Side-chain replacements in a nanobody designed against a Wzt C-terminal domain-containing protein

The target is a Wzt C-terminal domain-containing protein from Chloroflexota: MSFTLRPRIFSLLLCSHVEVDDLTGGWRLAPLSHVAARSLPLPLNVVLCANIMAPPEELEISFRIFHADQPEGVPLNAPIRLRPEAGKNVDFMARLALTLTSTGLYLVEARLSDFDTAFTPLRVSLLAESAQ

The binder starts as this nanobody, numbered sequentially along the chain: QVQLVETGGGLVQAGGSLRLSCVASGGTFDPYYMGWFRQAPGKERDFVAGIRWSKDKAYYQDSVKGRFTISRDNAKNTVYLQMNSLKPEDTAVYYCKALLLILGSLGFLLSVWGRGTLVTVSS

Co-folded model of the target and the binder:
Amino acid sequence: MSFTLRPRIFSLLLCSHVEVDDLTGGWRLAPLSHVAARSLPLPLNVVLCANIMAPPEELEISFRIFHADQPEGVPLNAPIRLRPEAGKNVDFMARLALTLTSTGLYLVEARLSDFDTAFTPLRVSLLAESAQ
Amino acid sequence: QVQLVETGGGLVQAGGSLRLSCVASGGTFDPYYMGWFRQAPGKERDFVAGIRWSKDKAYYQDSVKGRFTISRDNAKNTVYLQMNSLKPEDTAVYYCKALLLILGSLGFLLSVWGRGTLVTVSS
Repeated sequence: MSFTLRPRIFSLLLCSHVEVDDLTGGWRLAPLSHVAARSLPLPLNVVLCANIMAPPEELEISFRIFHADQPEGVPLNAPIRLRPEAGKNVDFMARLALTLTSTGLYLVEARLSDFDTAFTPLRVSLLAESAQ
Repeated sequence: QVQLVETGGGLVQAGGSLRLSCVASGGTFDPYYMGWFRQAPGKERDFVAGIRWSKDKAYYQDSVKGRFTISRDNAKNTVYLQMNSLKPEDTAVYYCKALLLILGSLGFLLSVWGRGTLVTVSS
């Protein structure tokens, strides 16, 4: 199947870690959608993985994180410029160091120029004895 | 813009040899991995040979061990595939794959593919 009409984000995953296979250069993902913290603020190291397909044109990808109750969010990076090969996916991963200050639902948003937007969730909870 | 370009494909008789080249260019990066895959008509893309850029060890699919050799030229961001004792079943489009470390505030690892080069081995 060929996607030659418009750029798209096929997947966006937040992972606790990624293993790179020295044999094939492939990677195995450990998806992360929930973390239980002993206390806040929570420092958290994660890996953001994305898969994109597009015709060969100049594109930008950028990421931000926001709490669902605080939708302004924070940029995670300056926009990254890329030009995919026609008919091939572009995969990338980035290591992120987060400091999460609230419980609840966070979203990491990926924006691919003006063509596409994708989200991946991270829920933060406190362990039961953290009242007060 | 980062790209991979394969060269060296063509038509060869069984028992013959070819050398494929793949050059990574178009940006500021350090290669992390480069390798070769192949796809015969109607089949899935299969791993052939790969090299982790910082290691002194190459990896091969069992069916090509002893016949194919992967090597690199660090100065040119280039990987080569020397293919000897070619068989008709080696006929395929050969693709280069690279993992490239793009340096910046976050440090990104990109997985990119080349366009492929056709290798045909006649009996």

Every structure and outcome described here is a computed prediction, and none is a laboratory measurement.

The first trial, Y33W/L106K/L110I, is predicted to be beneficial and becomes the best design so far. In CDR1, Tyr33 hydrogen-bonds to the backbone of target Leu23 and Thr24, whereas the larger Trp33 bonds to that of Asp22 while still covering Thr24 and Gly25. In CDR3, Lys106 gives up leucine's contact with target Asn77 and only grazes Arg95, and Ile110 stays against target Phe92. Binder Gly107 gains a backbone hydrogen bond to target Arg95, while binder Lys97 loses its bond to target Thr24. No single replacement can be credited.

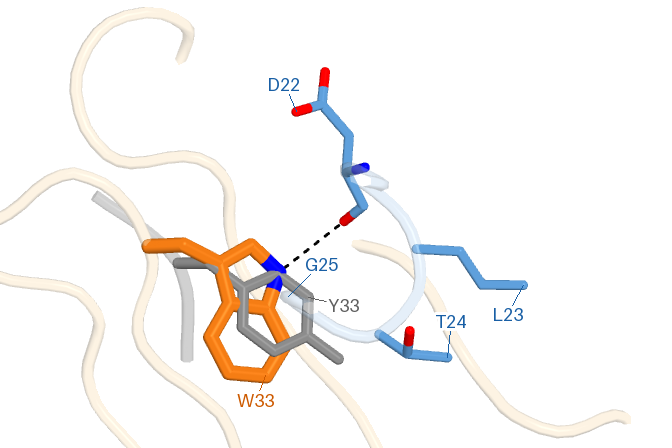
Y33W beside target Asp22 to Gly25, with the old side chain in gray, the new one in orange and target residues in blue. Throughout, dashed lines are the polar contacts of just the one model drawn; the text goes by what most predictions agree on, which may be fewer bonds.

With R52D/Y59L/S105Y, predicted binding is greatly reduced, and the nanobody cannot be placed reliably. In the parent's CDR2, Arg52 forms a salt bridge with target Asp22, and Tyr59 rests on target Asp22 and Leu23. CDR3's Ser105 only brushes target Ile80. Putting an acid opposite Asp22 is a plausible cause.

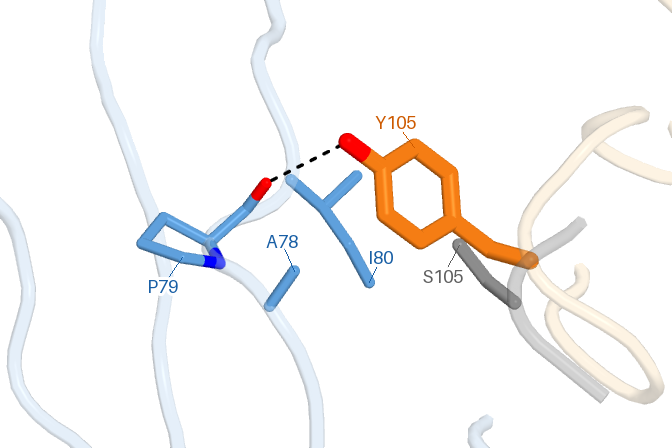
S105Y near target Ala78, Pro79 and Ile80.

Y32H/I110W is expected to hurt badly. Tyr32 of CDR1 normally lies against target Val20, and Ile110 against Phe92 on a target strand. Tryptophan may be too bulky there, though the variant's arrangement is too uncertain to tell.

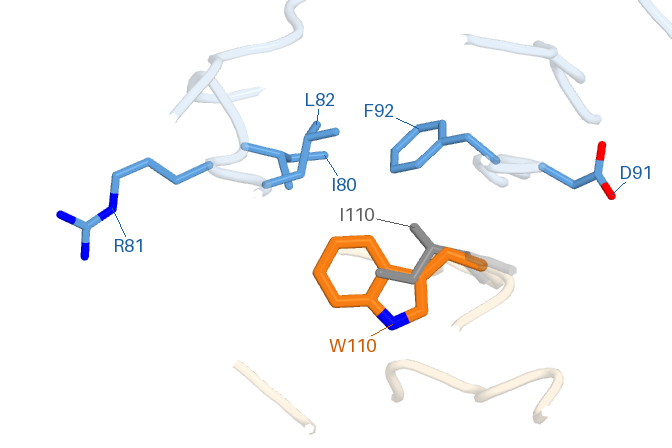
I110W near target Ile80, Leu82 and Phe92.

S105L/F108W/I110N, all in CDR3, is predicted to be strongly deleterious and yields no dependable complex. Binder Phe108 ordinarily occupies a largely hydrophobic patch of target Phe63, Asn77, Ile80, Phe92 and Ala94. Enlarging that ring while making position 110 polar could spoil the fit.

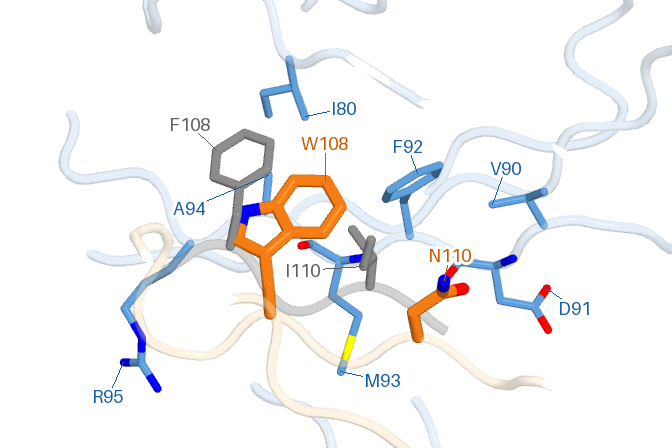
F108W and I110N with target Ile80 and Val90 to Arg95.

The trial of W33L/L99Y is predicted to diminish binding. Leucine cannot make Trp33's side-chain hydrogen bond to the target backbone, and tyrosine may crowd the spot where CDR3's Leu99 meets target Gly25 and Trp27. The new contacts cannot be assigned with confidence.

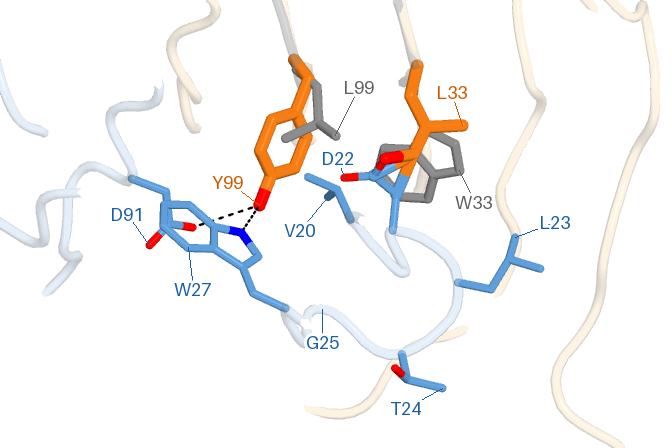
L99Y and W33L near target Val20, Asp22, Gly25 and Trp27.

With W33Q/I110N, predicted binding is sharply reduced, and no clear binding mode emerges. Flexible or small amides replace the ring covering the target's Asp22 loop and the hydrocarbon touching target Phe92, so lost nonpolar packing is a reasonable explanation.

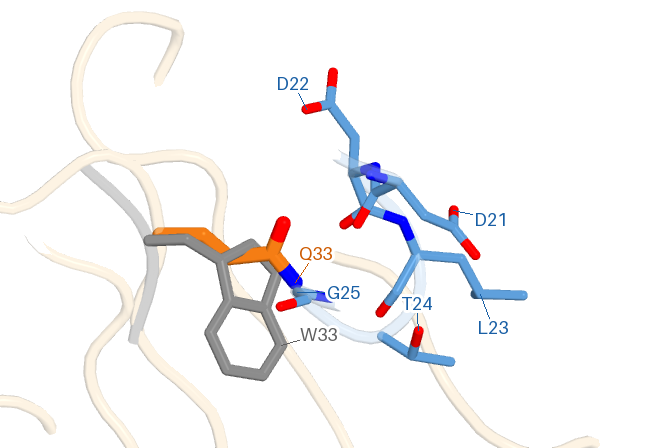
W33Q, laid onto the earlier design's pose, beside target Asp21 to Gly25.

Y32L/R52K/Y59R is expected to hurt severely, leaving the nanobody's position unresolved. Binder Lys52 keeps the charge that pairs with target Asp22, and Arg59 adds another, but the tyrosine rings that meet target Val20, Asp22 and Leu23 are gone. Positive charge alone appears insufficient for this surface.

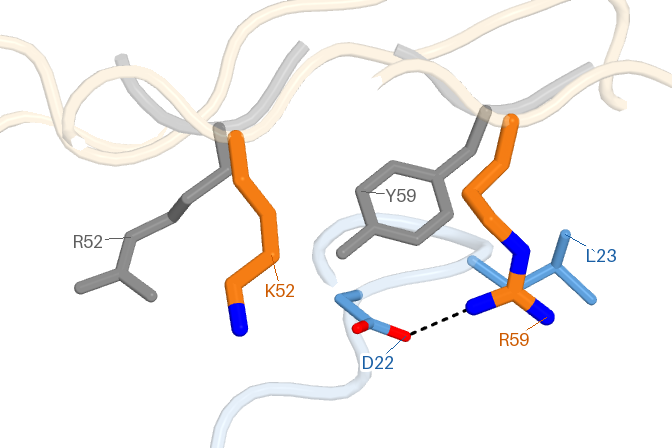
Y59R and R52K beside target Asp22 and Leu23.

W33Y/S111T is predicted to be neutral, so the first trial's design remains the best so far. Tyr33 recovers its hydrogen bonds to the backbone of target Leu23 and Thr24. In CDR3, Thr111 keeps serine's backbone pairing with target Asp91. Binder Lys97 regains its bond to target Thr24, and binder Gly107 loses its bond to target Arg95. Either aromatic residue seems workable at position 33, unless the two replacements offset each other.

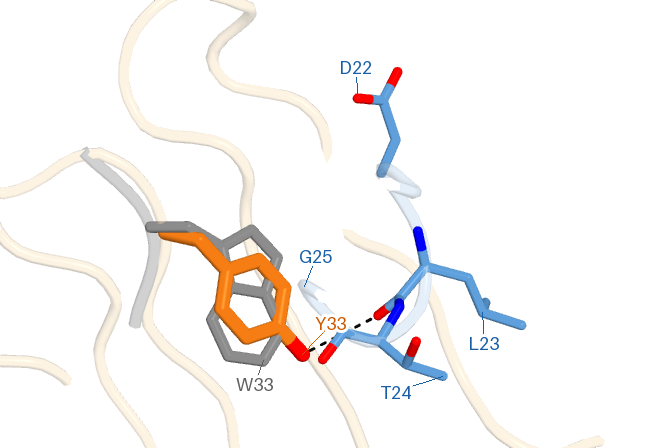
W33Y beside target Asp22 to Gly25.

K55V/G107T/L109D is predicted to diminish binding greatly. It removes the salt bridge from CDR2's Lys55 to target Asp22 and alters CDR3 residues whose backbones pair with target Arg95 and Met93. The short, charged aspartate may also cover Met93 less well than leucine does. Without a trustworthy model of the variant, these causes cannot be separated.

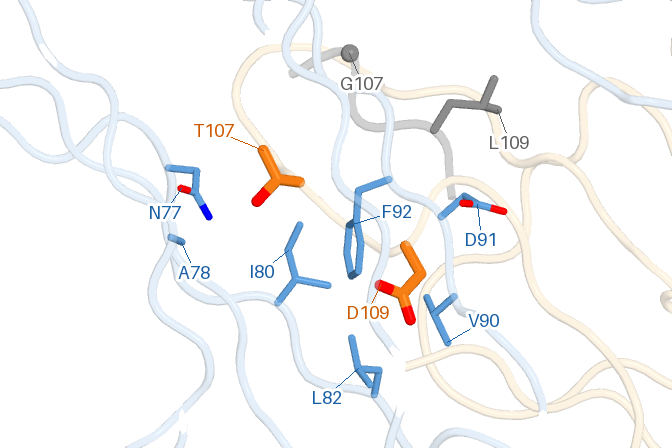
L109D and G107T, laid onto the earlier design's pose, near target Asn77, Ile80, Leu82 and Phe92.

L99N/I110Y is predicted to be highly deleterious, and the variant's placement is uncertain. Asparagine takes away the nonpolar surface that binder Leu99 presents to target Gly25 and Trp27, while tyrosine may be too large for Ile110's place against target Phe92.

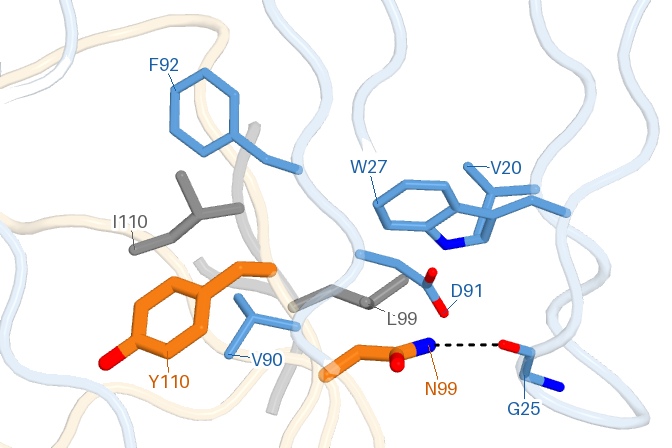
I110Y and L99N near target Gly25, Trp27, Val90 and Phe92.

After K106L/G107V, predicted binding is improved, and both replacements are carried forward. Where Lys106 only skims target Arg95, Leu106 nestles against target Leu76, Asn77 and Leu96 and takes over Gly107's backbone bond to Arg95. Val107 adds contact with target Ile80 and Phe92. The gain probably reflects fuller burial of this hydrophobic face.

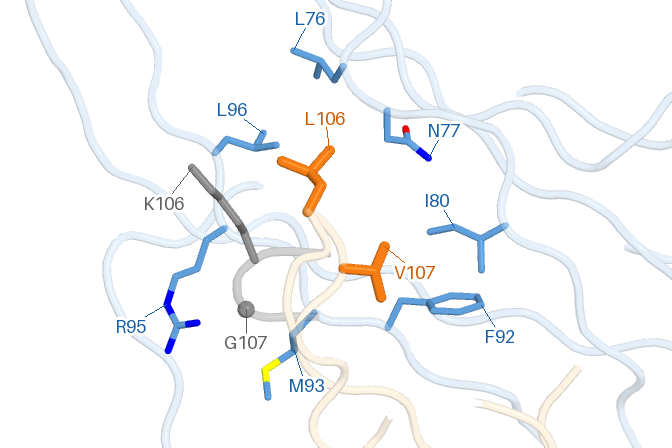
G107V and K106L, with the old binder laid onto the new pose, near target Leu76, Ile80, Phe92, Arg95 and Leu96.

L106D/I110F is expected to hurt considerably. Binder Asp106 hardly reaches target Leu76, Asn77 and Arg95, losing leucine's packing and backbone bond. Phe110 still meets target Phe92 but lacks isoleucine's contact with target Val90. Binder Leu109 leaves target Trp27, and binder Ser111 trades packing for a hydrogen bond at target Asp91. The loss of hydrophobic contact probably outweighs that new bond.

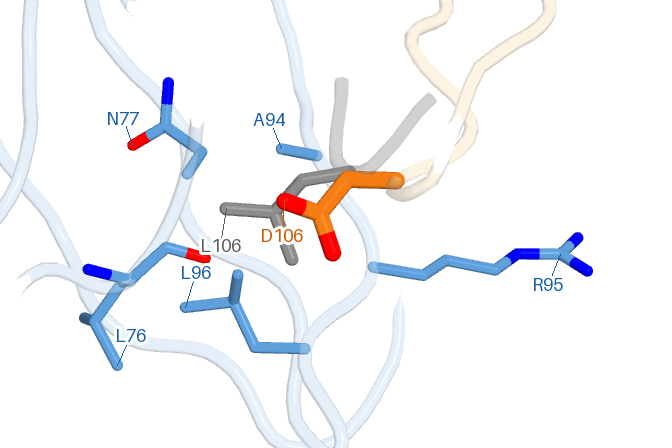
L106D near target Leu76, Asn77, Arg95 and Leu96.

G104S/L109E is predicted to boost binding and becomes the best design so far. In CDR3, Ser104 touches target Ile80, where glycine has no steady contact. Glu109 keeps leucine's packing against target Trp27 and Met93 and its backbone bond to Met93, and adds a salt bridge to target Arg95. Its extra length over aspartate may let it both pack and reach that charge. Binder Gln1 and Val2 gain contacts with target Glu85 and Arg83, respectively, and binder Tyr32 leaves target Val20 to hydrogen-bond with Trp27. Target Lys88 loses its contact with framework Tyr95, but also its unfavorable closeness to framework Arg45. Any of these shifts could contribute.

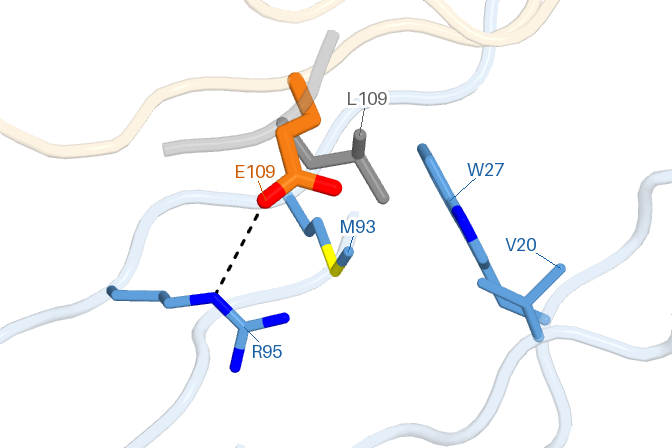
L109E near target Trp27, Met93 and Arg95.

With Y59M/V107F, predicted binding is greatly reduced, and no reliable complex results. Methionine lacks the hydroxyl with which Tyr59 now bonds to target Asp22. Phenylalanine may crowd position 107, where valine now lies against target Arg95 and pairs with its backbone.

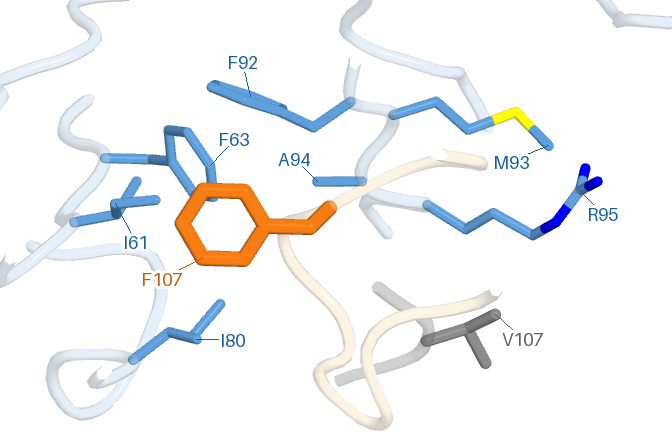
V107F, laid onto the earlier design's pose, near target Phe63, Ile80, Phe92 and Arg95.

V107P/S111T is predicted to be strongly deleterious, leaving the binding mode unclear. Proline has no amide hydrogen and may disrupt Val107's backbone pairing with target Arg95. It is the likelier cause, since threonine at position 111, opposite target Asp91, appears in an earlier neutral trial.

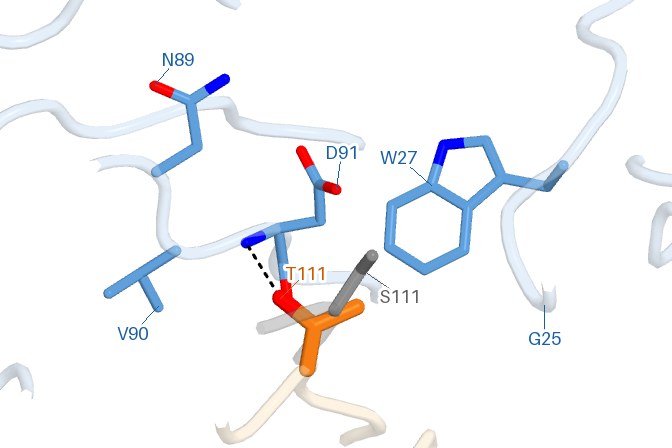
S111T near target Trp27, Val90 and Asp91.

The best design overall carries Y33W/G104S/G107V/L109E/L110I and is predicted to bind far better than the start, with moderate confidence in its modelled interface: QVQLVETGGGLVQAGGSLRLSCVASGGTFDPYWMGWFRQAPGKERDFVAGIRWSKDKAYYQDSVKGRFTISRDNAKNTVYLQMNSLKPEDTAVYYCKALLLILSSLVFEISVWGRGTLVTVSS

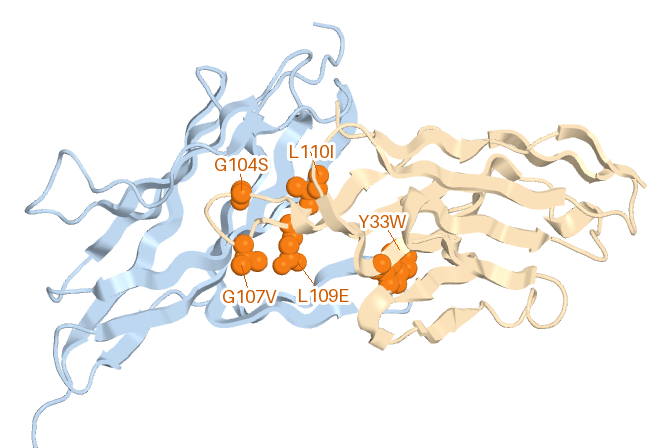
The final complex, with the target in pale blue, the binder in pale orange and the side chains that differ from the start as orange spheres.

The predictions favor a binder that engages two neighboring regions, although every trial combines replacements and each preference is therefore an inference. At the target's Asp22 loop, they favor tryptophan or tyrosine at binder position 33, positive Arg52 and Lys55, and the ring of Tyr59, with Tyr32 and Leu99 meeting target Trp27 nearby. Along the target strand from Asp91 to Arg95, they favor a CDR3 that pairs backbone to backbone through positions 107, 109 and 111. Nonpolar Leu106, Phe108 and Ile110 cover the patch around target Ile80 and Phe92, while Val107 and Glu109 meet target Arg95. The changes to avoid appear to be an acid at 52 or 106, proline or a large ring at 107, aromatic or polar residues at 99 and 110, and loss of the aromatic residues around the Asp22 loop.